Designing an antibody Fv against a ThiS family protein

The target is a ThiS family protein from Euryarchaeota: MIKVVFLRDKKGVEVEAKNVSEVFSKLDILREQYVVIKKGRIICEDEPLSEEDTIELFTVASGG

The starting antibody Fv has these heavy-chain and light-chain sequences: VH: QVQLQQSGAELMKPGASVKISCKSTGYTSTRIIMEWIKQRPGHGLEWIGEIIPRFGDTNYNEKFKGKATFTADTSSNTAYMQLSSLTFEDSAVYYCARAELLTTRFELLYWGQGTSVTVSS VL: DIVMTQSPSSLSASLGGRVTITCKASQDIKNYIGWYQHRPGKGPRLLIHYASRLQPGIPSRFSGGGSGRDYSFNISNLEPEDIATYYCLQVEGPYTFGGGTKLEIK

Modelled complex:
């Protein structure tokens, strides 16, 4: 449903979610560890997601 | 259509440094991951490392740490690789490639034309 | 690092013929392998990803298969444009290429 891309790991997964907050809860990952990007724009956790949307996650905890 | 244009061939002396550019043109995503690959005659292809230009985040193959340094200028859609302390073993063709997500992993979907670096005294 | 052992290192075949190239991974790579064509003077071109998925615009005479650690790449009905070096690339971990296979047509 939603394609979730882990940029640093160069891996993707798919998840059924209506918004960013659901993505994090369903994948059991911490929101504060990532910057969330959609179509080049940083988005927040209440951002609604549509069928077949792609979001990119960039890890912030690594310093860089 | 995405295209990667690399800078021209370089003839260098041992001990020098060289900087290779890779400009992305055409329709592009701002989530680009740029890979660098070395091709030495008789040795095939070897992954040097990568940069995520939006964040300046780099990851180097351990073999190339201290040899290669990646930078990027997002305003010009150009990535750079600097090779330092050149030796004869650095003579190769160097490629940039843009990684794209296919299925659940990144493949090297777009490649530059290559930049030949020749190190000779 | 995941080592990719590609065989053969070179081969010679006739027009219209068929060739097979193999890559063996040092560990399970879960089909996360791509096959690339490299003609002299050009950048490599992705032909196949995820072991068997043909890229758009690539002729169906190219094919791939395998699983686990053992993967194969085939070209049927060889044409002169197929003269190239072919590489596998595993993308499960930090990228490593096979050693390459130089294809010549006699």
């Amino acid at each position: 449903m939603i394609k979730v891309v882990f940029l640093r790991d160069k891996k993707g997964v798919e998840v059924e979610a209506k918004n960013v907050s659901e993505v994090f809860s369903k994948l059991d990952i911490l929101r504060e560890q990532y910057v969330v990007i959609k179509k080049g724009r940083i988005i927040c956790e209440d951002e609604p997601l549509s069928e077949e949307d792609t979001i990119e996650l960039f890890t912030v905890a690594s310093g860089g | 259509q995405v295209q990667l244009q690399q800078s021209g061939a370089e003839l260098m002396k041992p001990g020098a440094s060289v900087k290779i550019s890779c400009k992305s043109t055409g329709y592009t995503s701002t989530r680009i991951i740029m890979e660098w690959i070395k091709q030495r005659p008789g040795h095939g292809l070897e992954w040097i490392g990568e940069i995520i230009p939006r964040f300046g985040d780099t990851n180097y193959n351990e073999k190339f740490k201290g040899k290669a340094t990646f930078t990027a200028d997002t305003s010009s859609n150009t990535a750079y690789m600097q090779l330092s302390s050149l030796t004869f073993e650095d003579s190769a063709v160097y490629y940039c490639a843009r990684a794209e997500l296919l299925t659940t992993r990144f493949e090297l979907l777009y490649w530059g034309q290559g930049t030949s670096v020749t190190v000779s005294s | 690092d995941i080592v990719m052992t590609q065989s053969p290192s070179s081969l010679s075949a006739s027009l219209g013929g068929r060739v097979t190239i193999t890559c063996k991974a040092s560990q399970d790579i879960k089909n996360y392998i791509g096959w690339y064509q490299h003609r002299p003077g050009k950048g490599p071109r992705l032909l196949i990803h995820y072991a068997s998925r043909l890229q758009p615009g690539i002729p169906s005479r190219f094919s791939g298969g395998g699983s686990g650690r053992d993967y194969s790449f085939n070209i049927s009905n060889l044409e002169p444009e197929d003269i190239a070096t072919y590489y596998c690339l595993q993308v499960e971990g930090p990228y490593t290429f096979g050693g390459g296979t130089k294809l010549e047509i006699k």

The site is largely made of strands. Target Lys10, Lys11, Gly12, Val13 and Glu14 run along one side, while Val35, Ile37, Glu56 and Phe58 lie toward the other, near the Lys39–Gly40 loop. Target Leu7 and Arg8 sit in a helical stretch. Residues are numbered sequentially along each chain, without an antibody numbering scheme.

All structures and binding outcomes here are computed from models of the complex, and none is measured. Each step makes one or more replacements in the template, the best design so far, and is compared with it.

1. What follows from heavy-chain Arg31→Pro + Thr104→Tyr? The pair is predicted to improve binding and becomes the template. In CDR-H1, Arg31 rests against target Glu56, whereas proline makes no lasting contact in this model. In CDR-H3, Tyr104 keeps threonine's packing and backbone hydrogen bond with target Gly12, and also reaches Glu14, which it both touches and hydrogen-bonds. The larger side chain may help by covering more of the strand, and proline may stiffen its loop, but their contributions cannot be separated here.

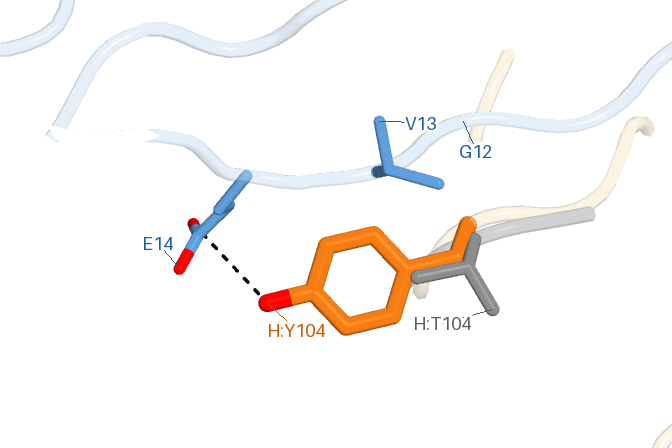
Heavy-chain Thr104→Tyr beside target Gly12, Val13 and Glu14, with the old side chain gray, the new one orange and target residues blue. Dashes in these pictures mark polar contacts in a single prediction; the discussion ignores those that don't recur across predictions.

2. How does the design respond to heavy-chain Ile32→Val? Predicted affinity is essentially unchanged, and the template keeps isoleucine. This CDR-H1 residue lies against target Glu56, while valine, a carbon shorter, only grazes Glu56 and Leu7. Contact between a nonpolar side chain and an acidic residue probably contributes little here, so loosening it costs little.

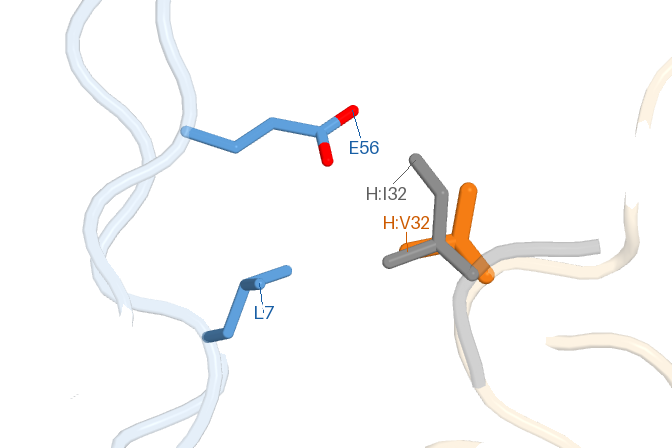
Heavy-chain Ile32→Val with target Leu7 and Glu56.

3. What is the effect of heavy-chain Glu35→Val + Ile52→Met? The modelled interface deteriorates, so neither replacement is kept. Glu35 in CDR-H1 forms a salt bridge with target Lys10, which uncharged valine cannot supply. In CDR-H2, Met52 preserves isoleucine's contacts with target Leu7 and Phe58 but loses Arg8, and heavy-chain Phe55 gains a contact with Leu7. Depriving the lysine of a counter-charge is a plausible cause, although the altered packing at position 52 may share responsibility.

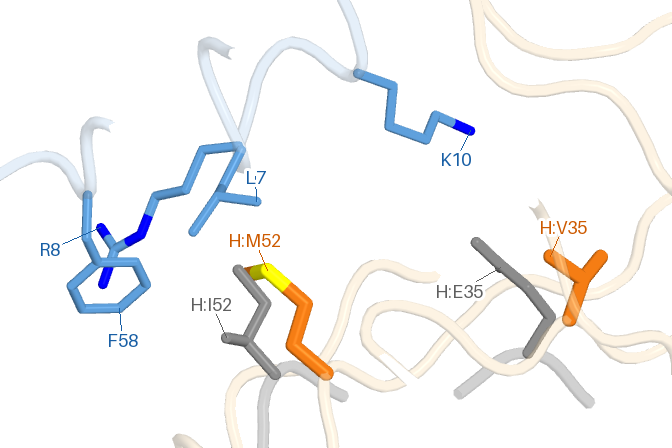
Heavy-chain Glu35→Val + Ile52→Met with target Leu7, Arg8, Lys10 and Phe58.

4. What does heavy-chain Ile52→Ser do alone? Predicted affinity falls sharply, and the template stands. Isoleucine fits against target Leu7, Arg8 and Phe58, but serine holds no steady contact with the target. A small polar side chain probably leaves this largely hydrophobic patch unfilled. With nothing else replaced, the loss can be traced to position 52.

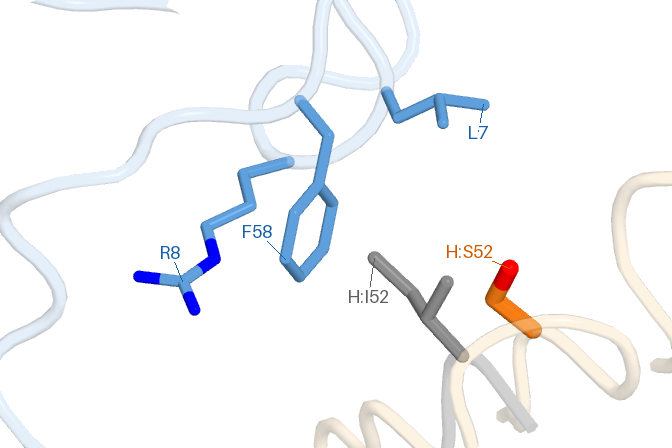
Heavy-chain Ile52→Ser with target Leu7, Arg8 and Phe58.

5. How does heavy-chain Arg54→His + Tyr104→Gly fare? This combination is predicted to impair binding and is set aside. Arg54 in CDR-H2 hydrogen-bonds to the backbone of target Gly40, whereas histidine merely brushes Gly40 and Ile37. Gly104 retains the backbone hydrogen bond to target Gly12 but gives up tyrosine's packing there and all contact with Glu14. Heavy-chain Leu101 now touches Gly12, apparently without making up the difference. Either replacement could account for the decline.

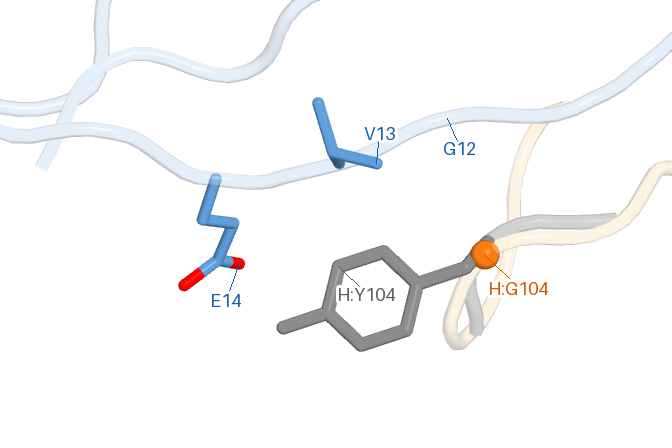
Heavy-chain Tyr104→Gly with target Gly12, Val13 and Glu14.

6. What comes of heavy-chain Ile33→Thr + Tyr104→Phe? Predicted affinity falls, leaving the template as it is. Ile33 in CDR-H1 lies against target Lys10, and the smaller threonine scarcely reaches it. Lysine has a long hydrocarbon stem, so it can benefit from nonpolar neighbours as well as acidic ones. Phe104 keeps the backbone bond and packs along target Gly12, Val13 and Glu14, but lacks the hydroxyl that bonds to Glu14. Poorer cover for Lys10 may explain the result, though this pair does not isolate it.

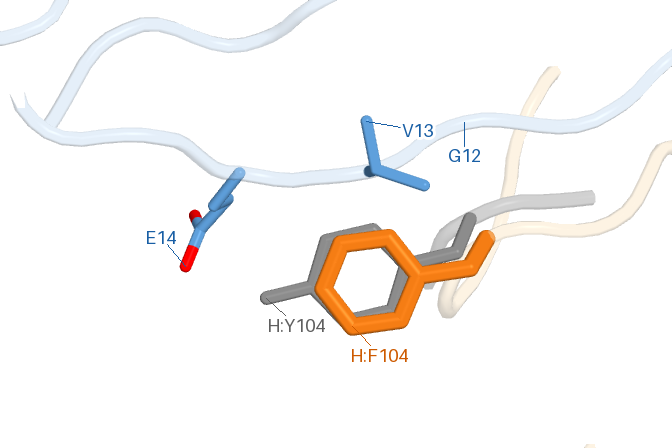
Heavy-chain Tyr104→Phe with target Gly12, Val13 and Glu14.

7. What happens with heavy-chain Arg54→Met? The modelled interface improves, and this design becomes the template. The arginine's hydrogen bond to target Gly40 disappears, and methionine settles against Ile37, a natural partner for a flexible nonpolar chain. CDR-H1 also gains contacts: heavy-chain Ser29 touches target Lys39 and forms a backbone-to-backbone hydrogen bond with Gly40, while heavy-chain Pro31 meets Leu7. Removing the long, charged arginine may let that loop seat more closely, so part of the benefit could be indirect.

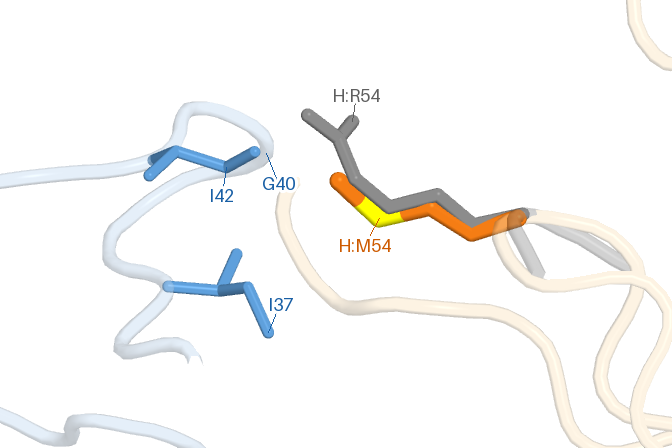
Heavy-chain Arg54→Met with target Ile37, Gly40 and Ile42.

8. Does light-chain Asn31→Gly make a difference? Predicted binding stays about level, and the replacement is not adopted. Neither asparagine nor glycine at this CDR-L1 position has a persistent contact with the target. Removing the side chain therefore takes nothing directly from the interface, which probably explains the indifference.

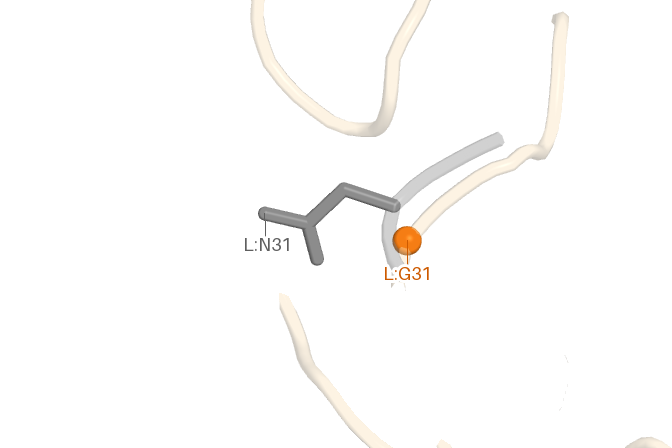
Light-chain Asn31→Gly, with no target residue near enough to be drawn.

9. Where does heavy-chain Ile52→Val + light-chain Tyr95→Thr lead? Together they are predicted to impair binding severely, and both are discarded. Ile52 contacts target Leu7 and Phe58 in the template, but valine only skims Leu7. In CDR-L3, Thr95 offers target Lys10 a hydrogen bond in place of tyrosine's packing. The contacts that heavy-chain Ser29 and Pro31 gained in step 7 also vanish. As with serine in step 4, position 52 may be underfilled, although removing the ring beside Lys10 could matter too.

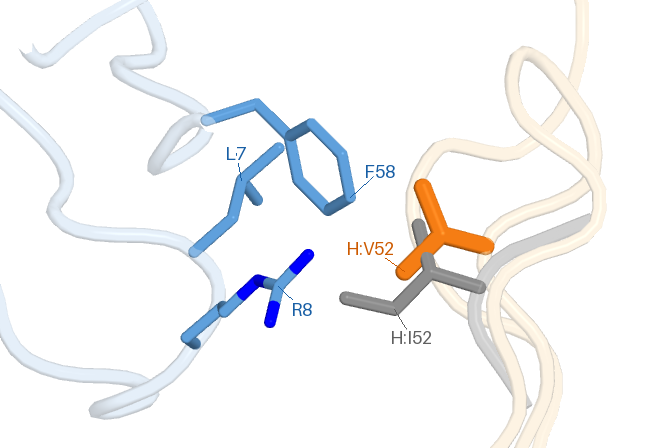
Heavy-chain Ile52→Val with target Leu7, Arg8 and Phe58.

10. What does heavy-chain Pro31→His bring? The modelled interface deteriorates, so proline stays. In the present template, Pro31 nestles against target Leu7, Ile37 and Glu56. Histidine touches and hydrogen-bonds to Glu56 but leaves both hydrophobic residues, and heavy-chain Ser29 loses its hold on target Lys39 and Gly40. Proline's compact, rigid ring seems to support the fit of the whole loop, which the new hydrogen bond does not make up for.

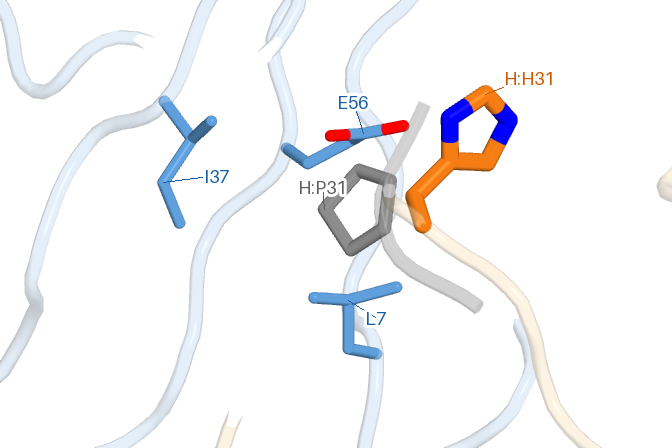
Heavy-chain Pro31→His with target Leu7, Ile37 and Glu56.

11. How does heavy-chain Tyr104→Trp compare? Predicted affinity holds roughly steady, and the template retains tyrosine. Both residues make the backbone bond to target Gly12 and lie along Gly12, Val13 and Glu14. Tryptophan additionally reaches Lys3 but loses the hydrogen bond to Glu14. These changes may offset each other, or neither may count for much; extra bulk brings no evident gain.

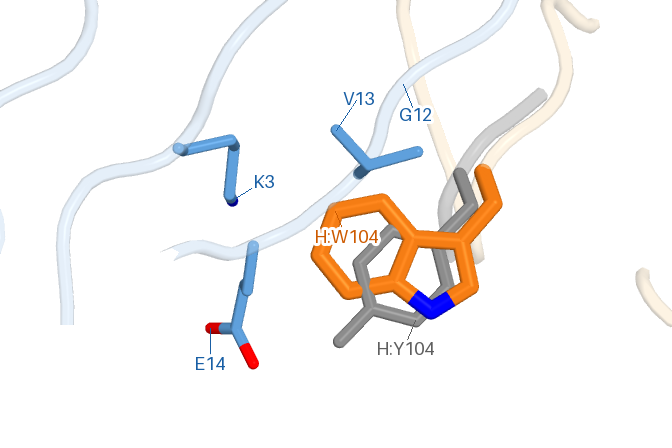
Heavy-chain Tyr104→Trp with target Lys3, Gly12, Val13 and Glu14.

12. What results from heavy-chain Phe55→Trp? Predicted affinity falls steeply, and the replacement is dropped. Both rings at this CDR-H2 position contact target Val35, Ile37 and Phe58, so their immediate partners do not explain the loss. However, heavy-chain Ile52 no longer touches target Leu7. The wider indole ring may fit the patch poorly and push its neighbour out of place.

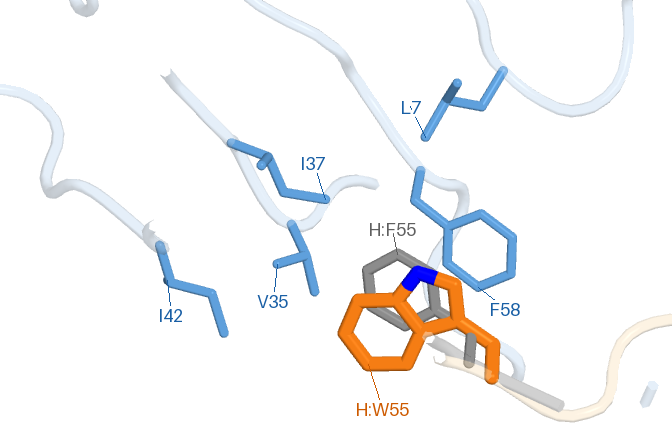
Heavy-chain Phe55→Trp with target Leu7, Val35, Ile37, Ile42 and Phe58.

13. What is the outcome of heavy-chain Tyr104→Leu? Leucine is predicted to improve binding and is carried into the template. It keeps the backbone bond to target Gly12 and the packing on Gly12 and Val13, while abandoning Glu14, which is evidently dispensable. Elsewhere, light-chain Glu92 in CDR-L3 gains a salt bridge with target Lys11, and heavy-chain Ile52 loses contact with Phe58. A medium-sized nonpolar side chain may cover the strand well enough while letting the light chain approach Lys11.

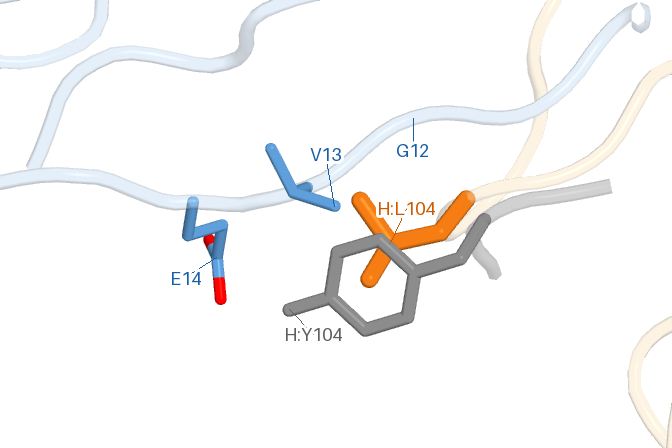
Heavy-chain Tyr104→Leu with target Gly12, Val13 and Glu14.

14. What changes with heavy-chain Leu104→Glu? The modelled interface deteriorates, and leucine remains. Glutamate keeps the backbone bond and packing with target Gly12 but loses Val13. The salt bridge from light-chain Glu92 to target Lys11 goes, as does heavy-chain Ser29's contact with Lys39, while heavy-chain Ile33 and Leu101 gain contacts with Leu7 and Gly12, respectively. A carboxylate is probably ill suited to lying beside valine and near the like charge of target Glu14.

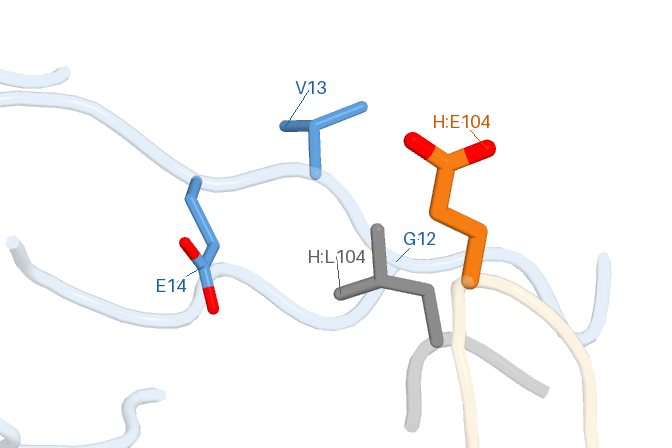
Heavy-chain Leu104→Glu with target Gly12, Val13 and Glu14.

15. How does the complex take heavy-chain Pro31→Arg + Arg105→Asp? A large fall in affinity is predicted, so the template is unchanged. Arg31 forms a salt bridge with target Glu56 but gives up Leu7 and Ile37, and heavy-chain Ser29 again parts from Lys39 and Gly40. In CDR-H3, Arg105 packs against target Lys11 despite their like charges. Aspartate removes that repulsion, yet makes no stable contact at all. New contacts from heavy-chain Ile52 to target Phe58 and light-chain Tyr32 to Lys11 do not rescue the design. The resemblance to step 10 suggests that losing proline contributes, but the aspartate's share is unknown.

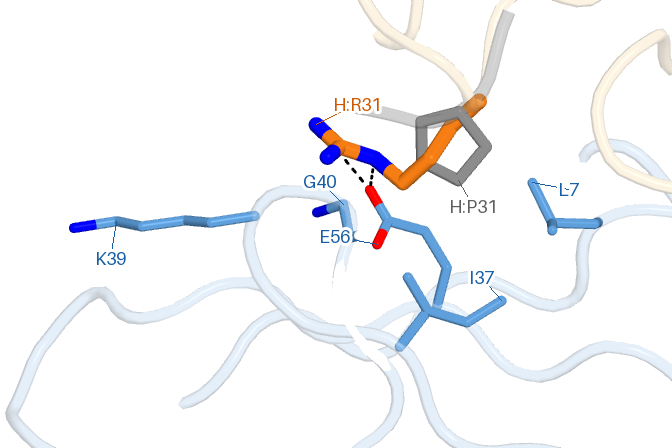
Heavy-chain Pro31→Arg with target Leu7, Ile37, Lys39, Gly40 and Glu56.

16. What is the consequence of heavy-chain Phe55→Leu + Leu104→Ala? Predicted binding is greatly impaired, and neither replacement is retained. Leu55 still touches target Ile37 and Phe58 but misses Val35. Ala104 keeps only the backbone bond to target Gly12. Heavy-chain Ile52 also loses target Leu7, and light-chain Glu92 loses its salt bridge to Lys11. Shrinking both side chains probably loosens both sides of the site, though neither replacement can be blamed alone.

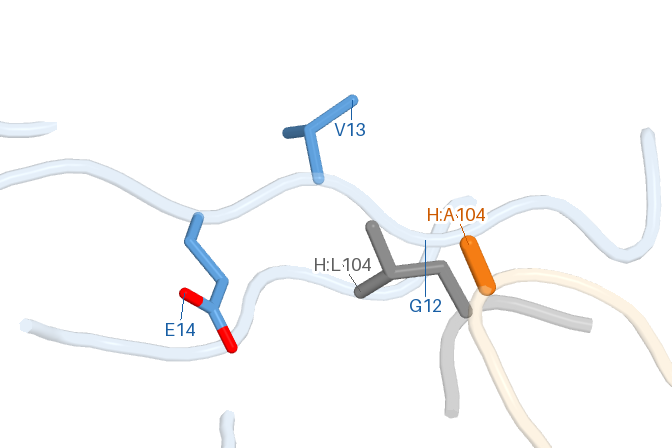
Heavy-chain Leu104→Ala with target Gly12, Val13 and Glu14.

The best design overall is the template from step 13, carrying heavy-chain Arg31→Pro + Arg54→Met + Thr104→Leu relative to the start. It is predicted to bind far better than the starting Fv, and its interface is modelled with confidence.

Its sequences are: VH: QVQLQQSGAELMKPGASVKISCKSTGYTSTPIIMEWIKQRPGHGLEWIGEIIPMFGDTNYNEKFKGKATFTADTSSNTAYMQLSSLTFEDSAVYYCARAELLTLRFELLYWGQGTSVTVSS VL: DIVMTQSPSSLSASLGGRVTITCKASQDIKNYIGWYQHRPGKGPRLLIHYASRLQPGIPSRFSGGGSGRDYSFNISNLEPEDIATYYCLQVEGPYTFGGGTKLEIK

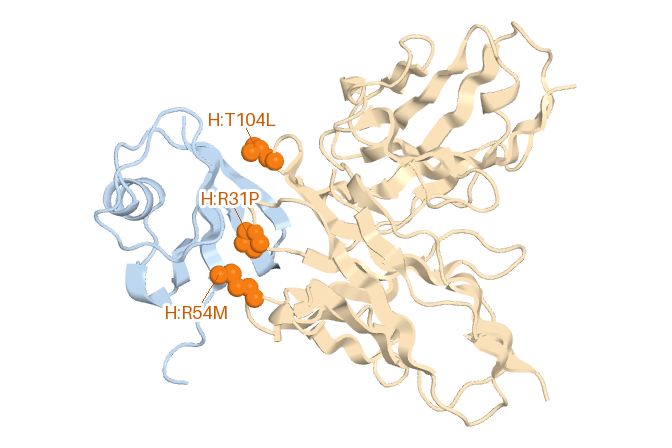
The whole final complex, with the target pale blue, the binder pale orange and side chains that differ from the start shown as orange spheres.

On the hydrophobic patch of target Leu7, Val35, Ile37 and Phe58, the predictions favor closely fitted nonpolar side chains: heavy-chain Pro31, Ile52 and Phe55. They also favor methionine over arginine at heavy-chain position 54, perhaps because it lets Ser29 reach the target's Lys39–Gly40 loop, since Met54 itself is not among the final design's steady contacts.

Along target Gly12 and Val13, the predictions favor leucine at heavy-chain position 104. Every residue tried there keeps the backbone hydrogen bond, so the differences probably arise from the side chain. The favored design also surrounds target Lys10 with acidic heavy-chain Glu35 and Glu50 and with packing from heavy-chain Ile33 and Phe106 and light-chain Tyr95. Heavy-chain Asp57 pairs with target Arg8, and light-chain Glu92 with Lys11. These residues are not tested singly, so their individual worth is less certain.

The predictions argue against a small polar residue at heavy-chain position 52, tryptophan at 55, glutamate at 104, and giving up Pro31 for a polar bond to target Glu56. Above all, they favor side chains that fill the nonpolar surfaces while leaving the neighbouring loops in place.